# Substitutions in an antibody Fv against a DUF86 protein

The target is a DUF86 domain-containing protein from Methanobacteriaceae: MREITSHGKDEFLDNPHLLAAAKYELIVAIEAAISICNHINAKIGGKTPETYSDCFLLLVHNKIIRHDLGDRLADMARFRNLLVHVYSKVDDERVYQIIMQNFSDLEELTKEVGLY

The starting binder is an antibody Fv with a heavy and a light chain: VH: QVQLVQSGAEVKKPGSSVKVSCKASGGTFRSYNFSWVRQAPGQGLEWMGWIMTYYRIANYAQKFQGRVIITADESSNTAYMELNSLKSEDTAVYYCAKPASASDSSSSYSLGGALDIWGQGTMVTVSS VL: DIVLTQTPLSLPVSLGDQASISCRSSQSPVDSYGYNSLHWYLQKPGQSPKLLIYKVSNRASGVPDRFSGSGSGTDFTLKISRVEAEDLGVYFCSQTDVLDRITFGAGTKLELK

Structure prediction before any mutation:
């Protein structure tokens, strides 16, 4: 993620290899976050989430993460589903913006989970 | 309490466009995902599309792809639906609706994407 | 795309009757990456739809316990144990897919005989 964003926005948008790499790296990072979420929910013995986005909302319910972070991570999971199923329809400028935002959200997740 | 208040009724000519607004009050607009649903007179509900406000990414029903644009403006707490190239069969009540978000709910478990809050509806009449 | 088939399309009842409405989905509402359940809405005359049942069987806030939902696989049912006048209107099932796209059934009008 960091290496891709070091190229600046205009260089990023003009390079189809960087775009493809960024989309795949986002999917991998989001799936890792979902895996962490499932692990924590299983460990605390609570409800089993029915969707990937529900997983993060269940962390909010159990007071492991803040409400606003939970909503953002639930949307991150929905965005991952868009990337997997309709890959070519995602606006490249949006992908760049989402890399910057998702990186921050994933950092917040690791901090809030670490405090648990 | 979160409320969705929509813009007023509109009468349009065929071939024109309409832009319906949906203003959210209370709660955290950035966390909201909005769906737009229409209902022709005497007919059922028809989903048109949704937007993730946080990412500003919309996804549309196949039937409306190319004619509908859904946007959100965080500075005014307002979501919009624009339908272009109007036809008489586009005469309908247009609803905005949203699922629950963690920021709004004392219950922190998901409603499975169920549309919890609905706007009052906006009648759009397309006639020559 | 998902198709939801509601039966019946019109359900005449007397007050106090038990009512049963069916919704059949062309695709199970479950997949390996995301699962969005089947939901039920009531639209009373002149009103916006209101959420009644979410995720097959969970009543929304303020919904009386005479409403119950059940089902699995592709077949789902909404039951009203004793119909009251405030229950009259059109009932819609809905299903959300992995891309958060929503399909509605055609609706079932619950009306007095």
């Amino acid at each position: 993620m960091r290496e891709i964003t070091s190229h600046g926005k205009d260089e990023f948008l003009d390079n189809p290899h960087l775009l493809a790499a960024a989309k795949y790296e986002l999917i991998v990072a989001i799936e890792a976050a979902i895996s962490i979420c499932n692990h924590i929910n299983a460990k605390i013995g609570g409800k089993t989430p029915e969707t990937y986005s529900d997983c993060f909302l269940l962390l909010v319910h159990n007071k492991i993460i803040r409400h606003d972070l939970g909503d953002r991570l639930a949307d991150m999971a929905r965005f991952r589903n868009l990337l997997v199923h309709v890959y070519s329809k995602v606006d490249d400028e949006r992908v760049y913006q989402i890399i910057m935002q998702n990186f921050s959200d994933l950092e917040e997740l690791t901090k809030e989970v670490g405090l648990y | 309490q979160v409320q969705l208040v929509q813009s007023g009724a509109e009468v349009k000519k065929p071939g024109s466009s309409v832009k319906v607004s949906c203003k959210a009050s209370g709660g955290t607009f950035r966390s909201y995902n909005f769906s737009w649903v229409r209902q022709a007179p005497g007919q059922g509900l028809e989903w048109m599309g949704w937007i993730m406000t946080y990412y500003r990414i919309a996804n549309y029903a196949q039937k409306f792809q190319g004619r509908v644009i859904i946007t959100a403006d965080e500075s005014s707490n307002t979501a919009y639906m624009e339908l272009n190239s109007l036809k008489s069969e586009d005469t309908a009540v247009y609803y905005c609706a949203k699922p629950a978000s963690a920021s709004d709910s004392s219950s922190s478990y998901s409603l499975g994407g169920a549309l919890d809050i609905w706007g009052q509806g906006t009648m759009v009449t397309v006639s020559s | 795309d998902i198709v939801l088939t509601q039966t019946p399309l019109s359900l005449p009842v007397s007050l106090g009757d038990q009512a049963s409405i069916s919704c059949r989905s062309s695709q199970s509402p479950v997949d390996s990456y995301g699962y969005n359940s089947l939901h039920w809405y009531l639209q009373k005359p002149g009103q916006s739809p209101k959420l009644l049942i979410y995720k097959v069987s969970n009543r929304a806030s303020g919904v009386p316990d005479r409403f119950s939902g059940s089902g699995s696989g592709t077949d789902f049912t909404l039951k009203i144990s004793r119909v009251e006048a405030e229950d009259l209107g059109v009932y819609f099932c809905s299903q959300t897919d992995v891309l958060d796209r929503i399909t509605f059934g055609a609706g079932t009008k619950l009306e007095l005989k």

Residues are numbered sequentially along each chain, not by an antibody scheme. All structures here, and all verdicts on whether binding rises, falls or holds, are computed rather than measured.

The site is mostly helical. Heavy CDR-H2 covers a hydrophobic patch of target Met76, Phe79 and Ile98, while CDR-H1 and CDR-H3 meet the acidic target residues Asp54, Asp71 and Asp75. The light chain reaches target Glu50 and Tyr52, along with the stretch from Arg78 to His85. Each trial modifies the parent sequence, meaning the best design so far.

Trial 1. Heavy Tyr55Phe in CDR-H2 is paired with light Ser37Tyr in CDR-L1. Heavy Tyr55 lies against target Asp75, Met76, Phe79 and Ile98 and hydrogen-bonds to Asn102, while light Ser37 has no stable contact. The binder bearing both is predicted to engage the target about as tightly as the parent sequence, so neither is kept. Heavy Phe55 retains the packing, touches target Asn102 without bonding to it, and gains a backbone hydrogen bond with Arg94. Light Tyr37 bonds to target Glu50 and Asp54. Gains and losses may cancel, but the two effects cannot be separated.

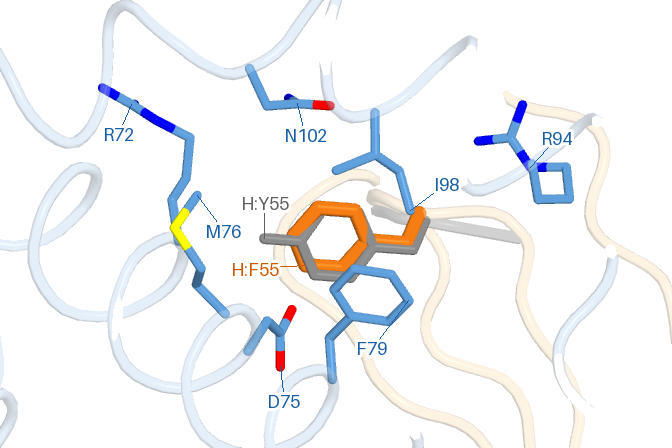
Heavy Tyr55Phe near target Met76, Phe79, Ile98 and Asn102, with the old side chain gray, the new one orange and target residues blue. Here and below, any dashes link polar atoms that lie close in one sampled model; the discussion ignores those that don't recur across predictions.

Trial 2. Light Val98Ile enlarges a CDR-L3 residue that touches target His85 and makes a backbone hydrogen bond with Asn81. The substitution is predicted to leave affinity about the same and is set aside. The His85 contact goes but the bond stays, probably because it depends little on the side chain.

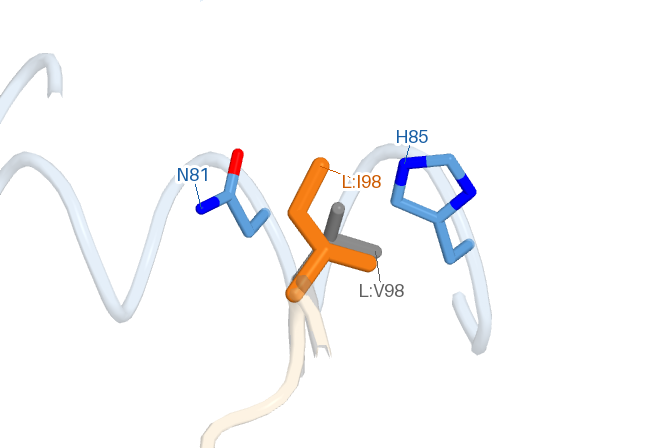
Light Val98Ile beside target Asn81 and His85.

Trial 3. Heavy Asn33Gly removes a CDR-H1 side chain that hydrogen-bonds to target Asp75. With glycine, computed binding comes out weaker, and the parent sequence stands. The position has no lasting contact, and heavy Met52 also loses touch with target Asp75. The amide probably gives this carboxylate a useful partner, and glycine may also loosen the loop.

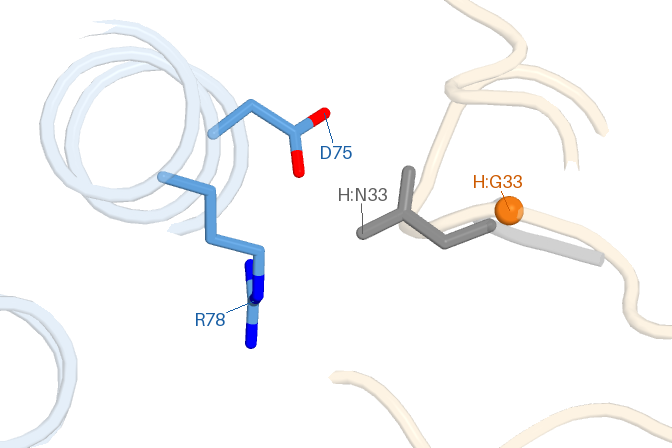
Heavy Asn33Gly beside target Asp75 and Arg78.

Trial 4. Heavy Tyr55Asn puts a small amide in place of the ring that covers target Met76, Phe79 and Ile98. The mutant is expected to bind far less avidly than the parent sequence and is discarded. The complex cannot be modelled reliably, so its contacts are unknown. A short polar side chain plausibly makes a poor cover for this hydrophobic patch.

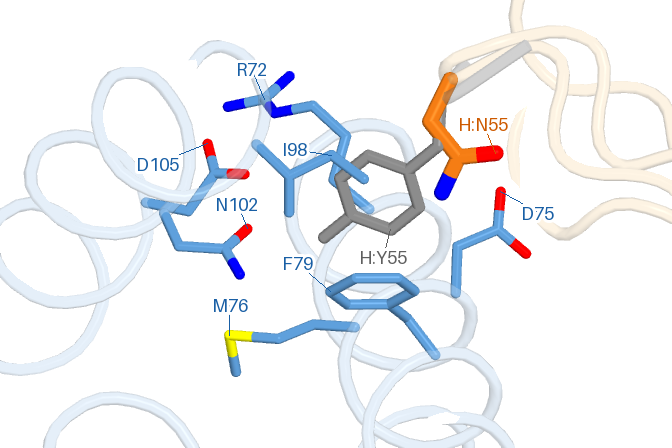
Heavy Tyr55Asn with target Asp75, Met76, Phe79 and Ile98.

Trial 5. Heavy Tyr55Leu offers the same patch an aliphatic side chain, without the hydroxyl available to target Asn102. The variant's predicted affinity increases, and it becomes the parent sequence. Leucine contacts target Asp75, Met76, Phe79, Ile98 and Asn102 and makes a backbone hydrogen bond with Arg94. Next door, heavy Tyr54 shifts from target Gln101 to Asn102. Phenylalanine makes the same contacts in trial 1, so contacts alone do not explain the gain, but a branched side chain may fit more comfortably than a flat ring.

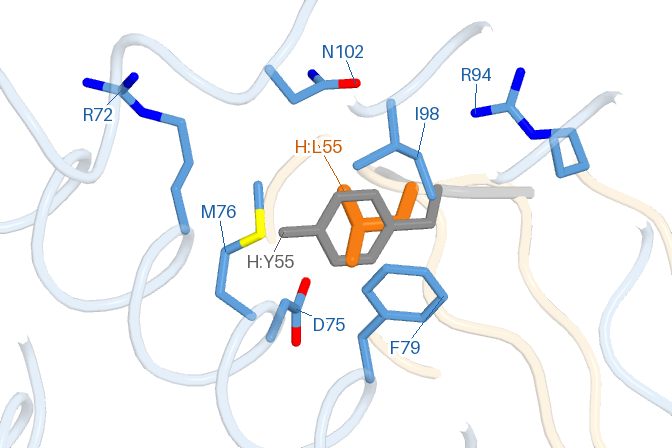
Heavy Tyr55Leu among target Met76, Phe79, Arg94, Ile98 and Asn102.

Trial 6. Heavy Tyr54Asn shortens the CDR-H2 residue that rests on target Arg72 and Asn102 and hydrogen-bonds to Asn102 and Asp105. In the model, this binder engages the target about as tightly as the parent sequence, which is retained. Asparagine keeps only the Arg72 contact. The lost bonds seem to be worth little, perhaps because water can replace them.

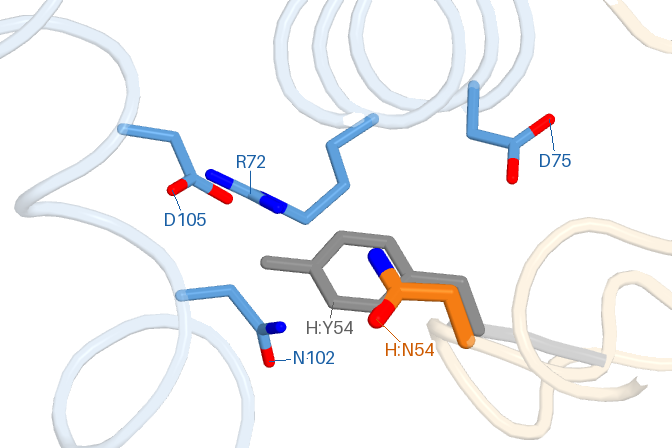
Heavy Tyr54Asn near target Arg72, Asn102 and Asp105.

Trial 7. Heavy Leu55Phe comes with heavy Pro99Arg in CDR-H3. The leucine sits on the hydrophobic patch, while the proline has no regular target partner. Together the substitutions compromise predicted affinity, and both are dropped. Phenylalanine touches the same residues as leucine, and the new arginine lies near target Arg78. Charge repulsion, loss of proline's rigidity or a poorer fit of the ring could each contribute.

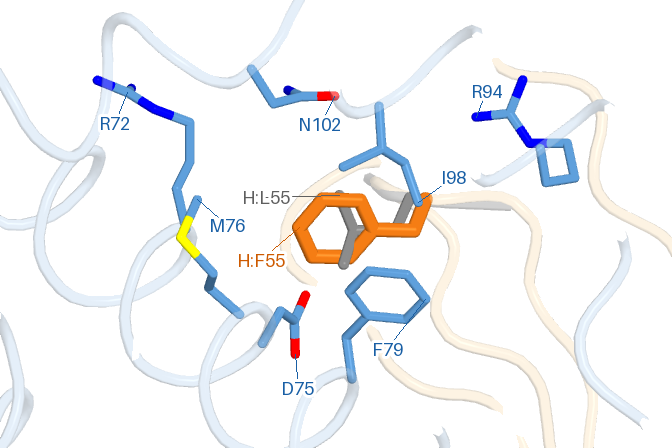
Heavy Leu55Phe among target Met76, Phe79, Ile98 and Asn102.

Trial 8. Heavy Ile57Met changes a CDR-H2 residue lying against target Phe79, Arg94 and Ile98. With methionine, computed binding comes out about equal, so the parent sequence keeps isoleucine. The longer side chain trades target Ile98 for Val90, apparently an even exchange of hydrophobic contacts.

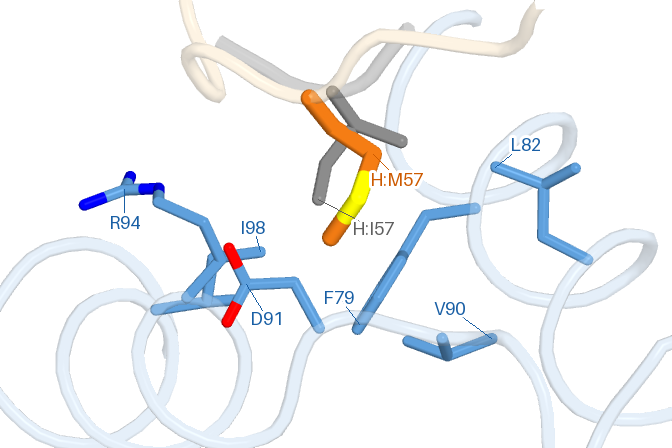
Heavy Ile57Met near target Phe79, Val90, Arg94 and Ile98.

Trial 9. Heavy Ser106Asp in CDR-H3 is combined with light Gly34Tyr in CDR-L1. Neither original residue touches the target consistently. The double mutant is expected to bind more avidly and becomes the parent sequence. Heavy Asp106 makes a backbone hydrogen bond with target His61, and light Tyr34 leans on target Thr51. Target Asp54 exchanges its hydrogen bond with heavy Ser110 for a salt bridge with light Lys55. A broader interface probably helps, though neither substitution can be credited alone.

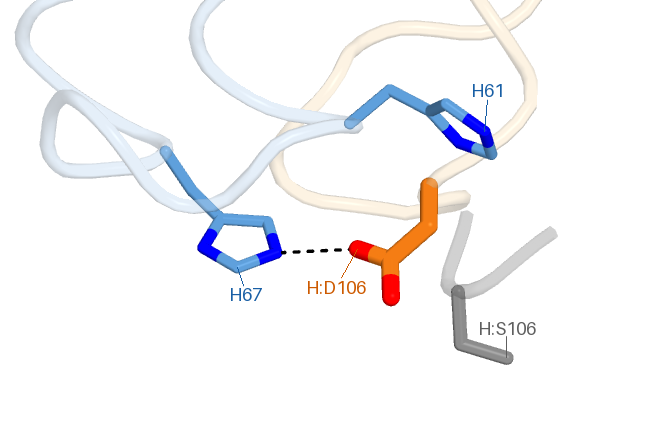
Heavy Ser106Asp beside target His61 and His67.

Trial 10. Heavy Ile57Met is tried on the new parent sequence, where isoleucine touches target Phe79 and Ile98. The variant's predicted affinity is roughly maintained, and it is not adopted. Methionine again reaches target Phe79, Val90 and Arg94, suggesting that either hydrophobic shape serves.

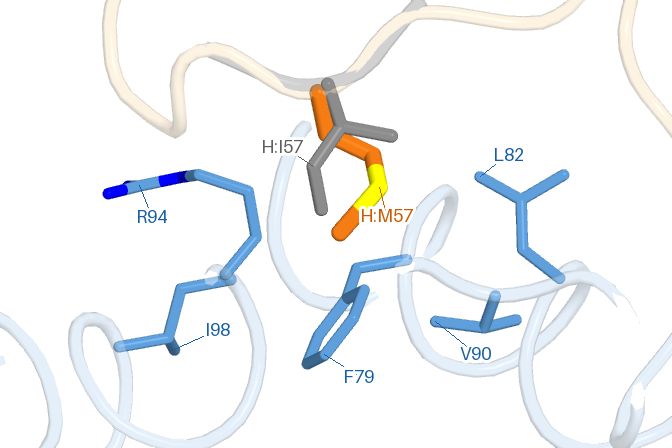
Heavy Ile57Met with target Phe79, Leu82, Val90, Arg94 and Ile98.

Trial 11. Heavy Leu111Ser alters a CDR-H3 residue with no persistent target contact. The binder bearing it is modelled to hold the target about as tightly as the parent sequence, and leucine stays. Serine finds no partner either, which likely explains why the change in size and polarity matters so little.

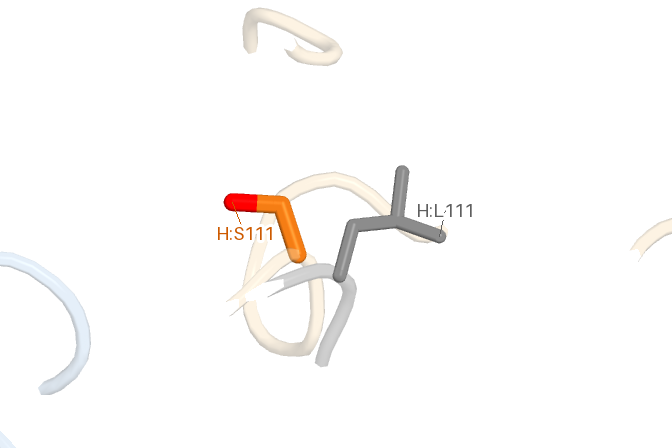
Heavy Leu111Ser, with no target residue close enough to draw.

Trial 12. Light Val98Ile returns, now that valine makes only its backbone hydrogen bond with target Asn81. The substitution has little effect on computed affinity and is left out. Isoleucine keeps the bond and touches target His85, while light Asn36 bonds to target Glu50. Trial 2 loses the His85 contact with the same outcome, so that contact appears minor.

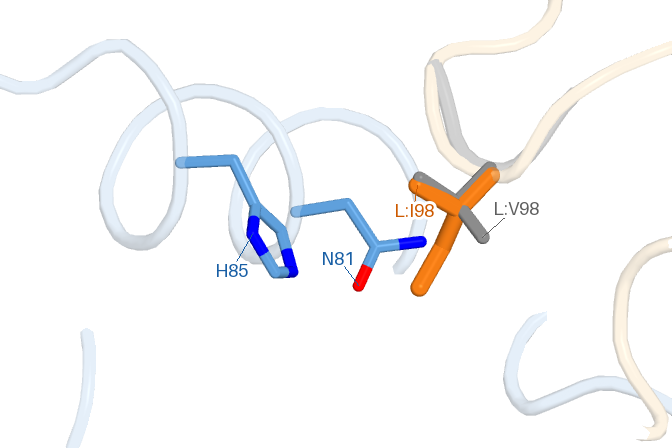
Light Val98Ile near target Asn81 and His85.

Trial 13. Heavy Leu111Ser and light Val98Ile are made together, the first at a position without stable contacts and the second at one bonded to target Asn81. With both, predicted binding comes out about equal, and the parent sequence is unchanged. Isoleucine again touches target His85. Heavy Ser110 regains its bond to target Asp54, while heavy Asp106 loses its bond to target His61. Two individually neutral substitutions show no sign of cooperating.

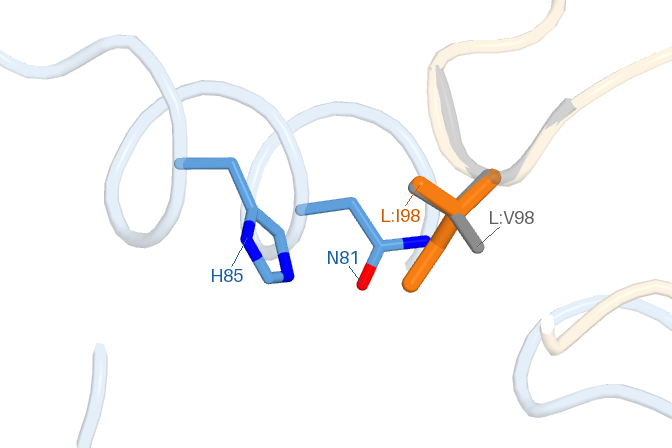
Light Val98Ile with target Asn81 and His85.

Trial 14. Heavy Ser31Leu enlarges a CDR-H1 residue that touches target Asp71. The mutant is expected to bind more avidly than the parent sequence and replaces it. Leucine spans target Asp68 and Asp71, and the adjacent heavy Arg30 forms a salt bridge with target Asp68. Leucine cannot pair with a charge, so the benefit probably comes from added contact surface or from positioning that arginine.

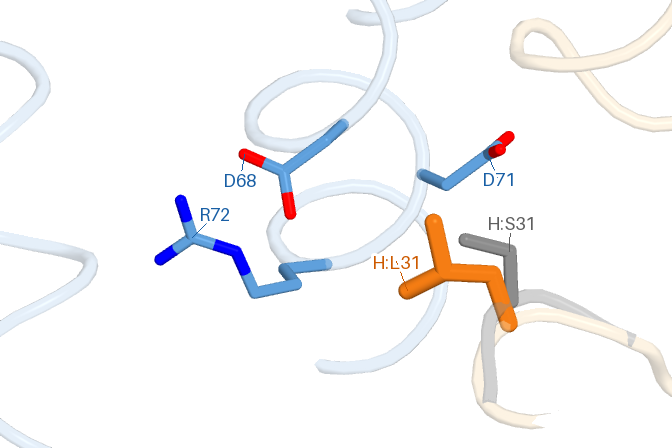
Heavy Ser31Leu beside target Asp68, Asp71 and Arg72.

The best design carries heavy Ser31Leu, Tyr55Leu and Ser106Asp with light Gly34Tyr. Its interface is modelled with confidence, and it is predicted to bind far better than the starting Fv.

Its sequence is: VH: QVQLVQSGAEVKKPGSSVKVSCKASGGTFRLYNFSWVRQAPGQGLEWMGWIMTYLRIANYAQKFQGRVIITADESSNTAYMELNSLKSEDTAVYYCAKPASASDSDSSYSLGGALDIWGQGTMVTVSS VL: DIVLTQTPLSLPVSLGDQASISCRSSQSPVDSYYYNSLHWYLQKPGQSPKLLIYKVSNRASGVPDRFSGSGSGTDFTLKISRVEAEDLGVYFCSQTDVLDRITFGAGTKLELK

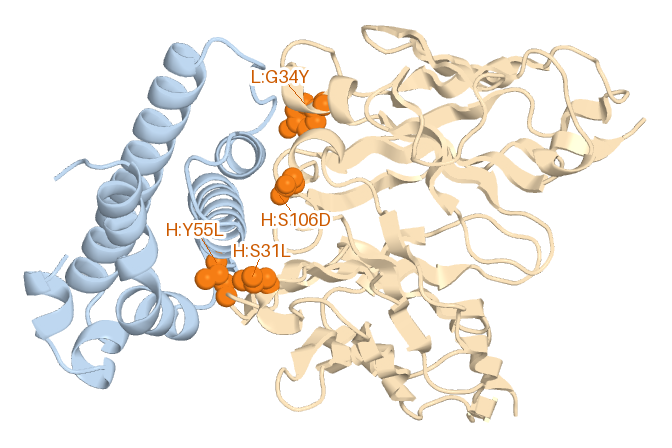
The whole final complex, with the target pale blue, the binder pale orange and side chains that differ from the start as orange spheres.

The predictions favor a binder that covers target Met76, Phe79 and Ile98 with hydrophobic CDR-H2 side chains. Leucine is the best of those tried at heavy position 55, and either isoleucine or methionine serves at heavy 57. Along the acidic stretch from target Asp68 to Asp75, they favor heavy Asn33 as a hydrogen-bond partner and heavy Leu31 beside the salt-bridging Arg30. Heavy Ala102 and Ser103 bond to target Asp71, light Lys55 pairs with target Glu50 and Asp54, and light Leu99 covers target Leu82, though none of these is varied.

Heavy Asp106 and light Tyr34 are supported only as a pair. In the final model the aspartate bonds to target His61 and His67, while the tyrosine has no stable contact. Heavy positions 54 and 111 and light position 98 tolerate the substitutions tried without gaining from them. The predictions disfavor glycine at heavy 33, the combination of heavy Phe55 with heavy Arg99 near target Arg78, and above all a small polar residue such as asparagine at heavy 55.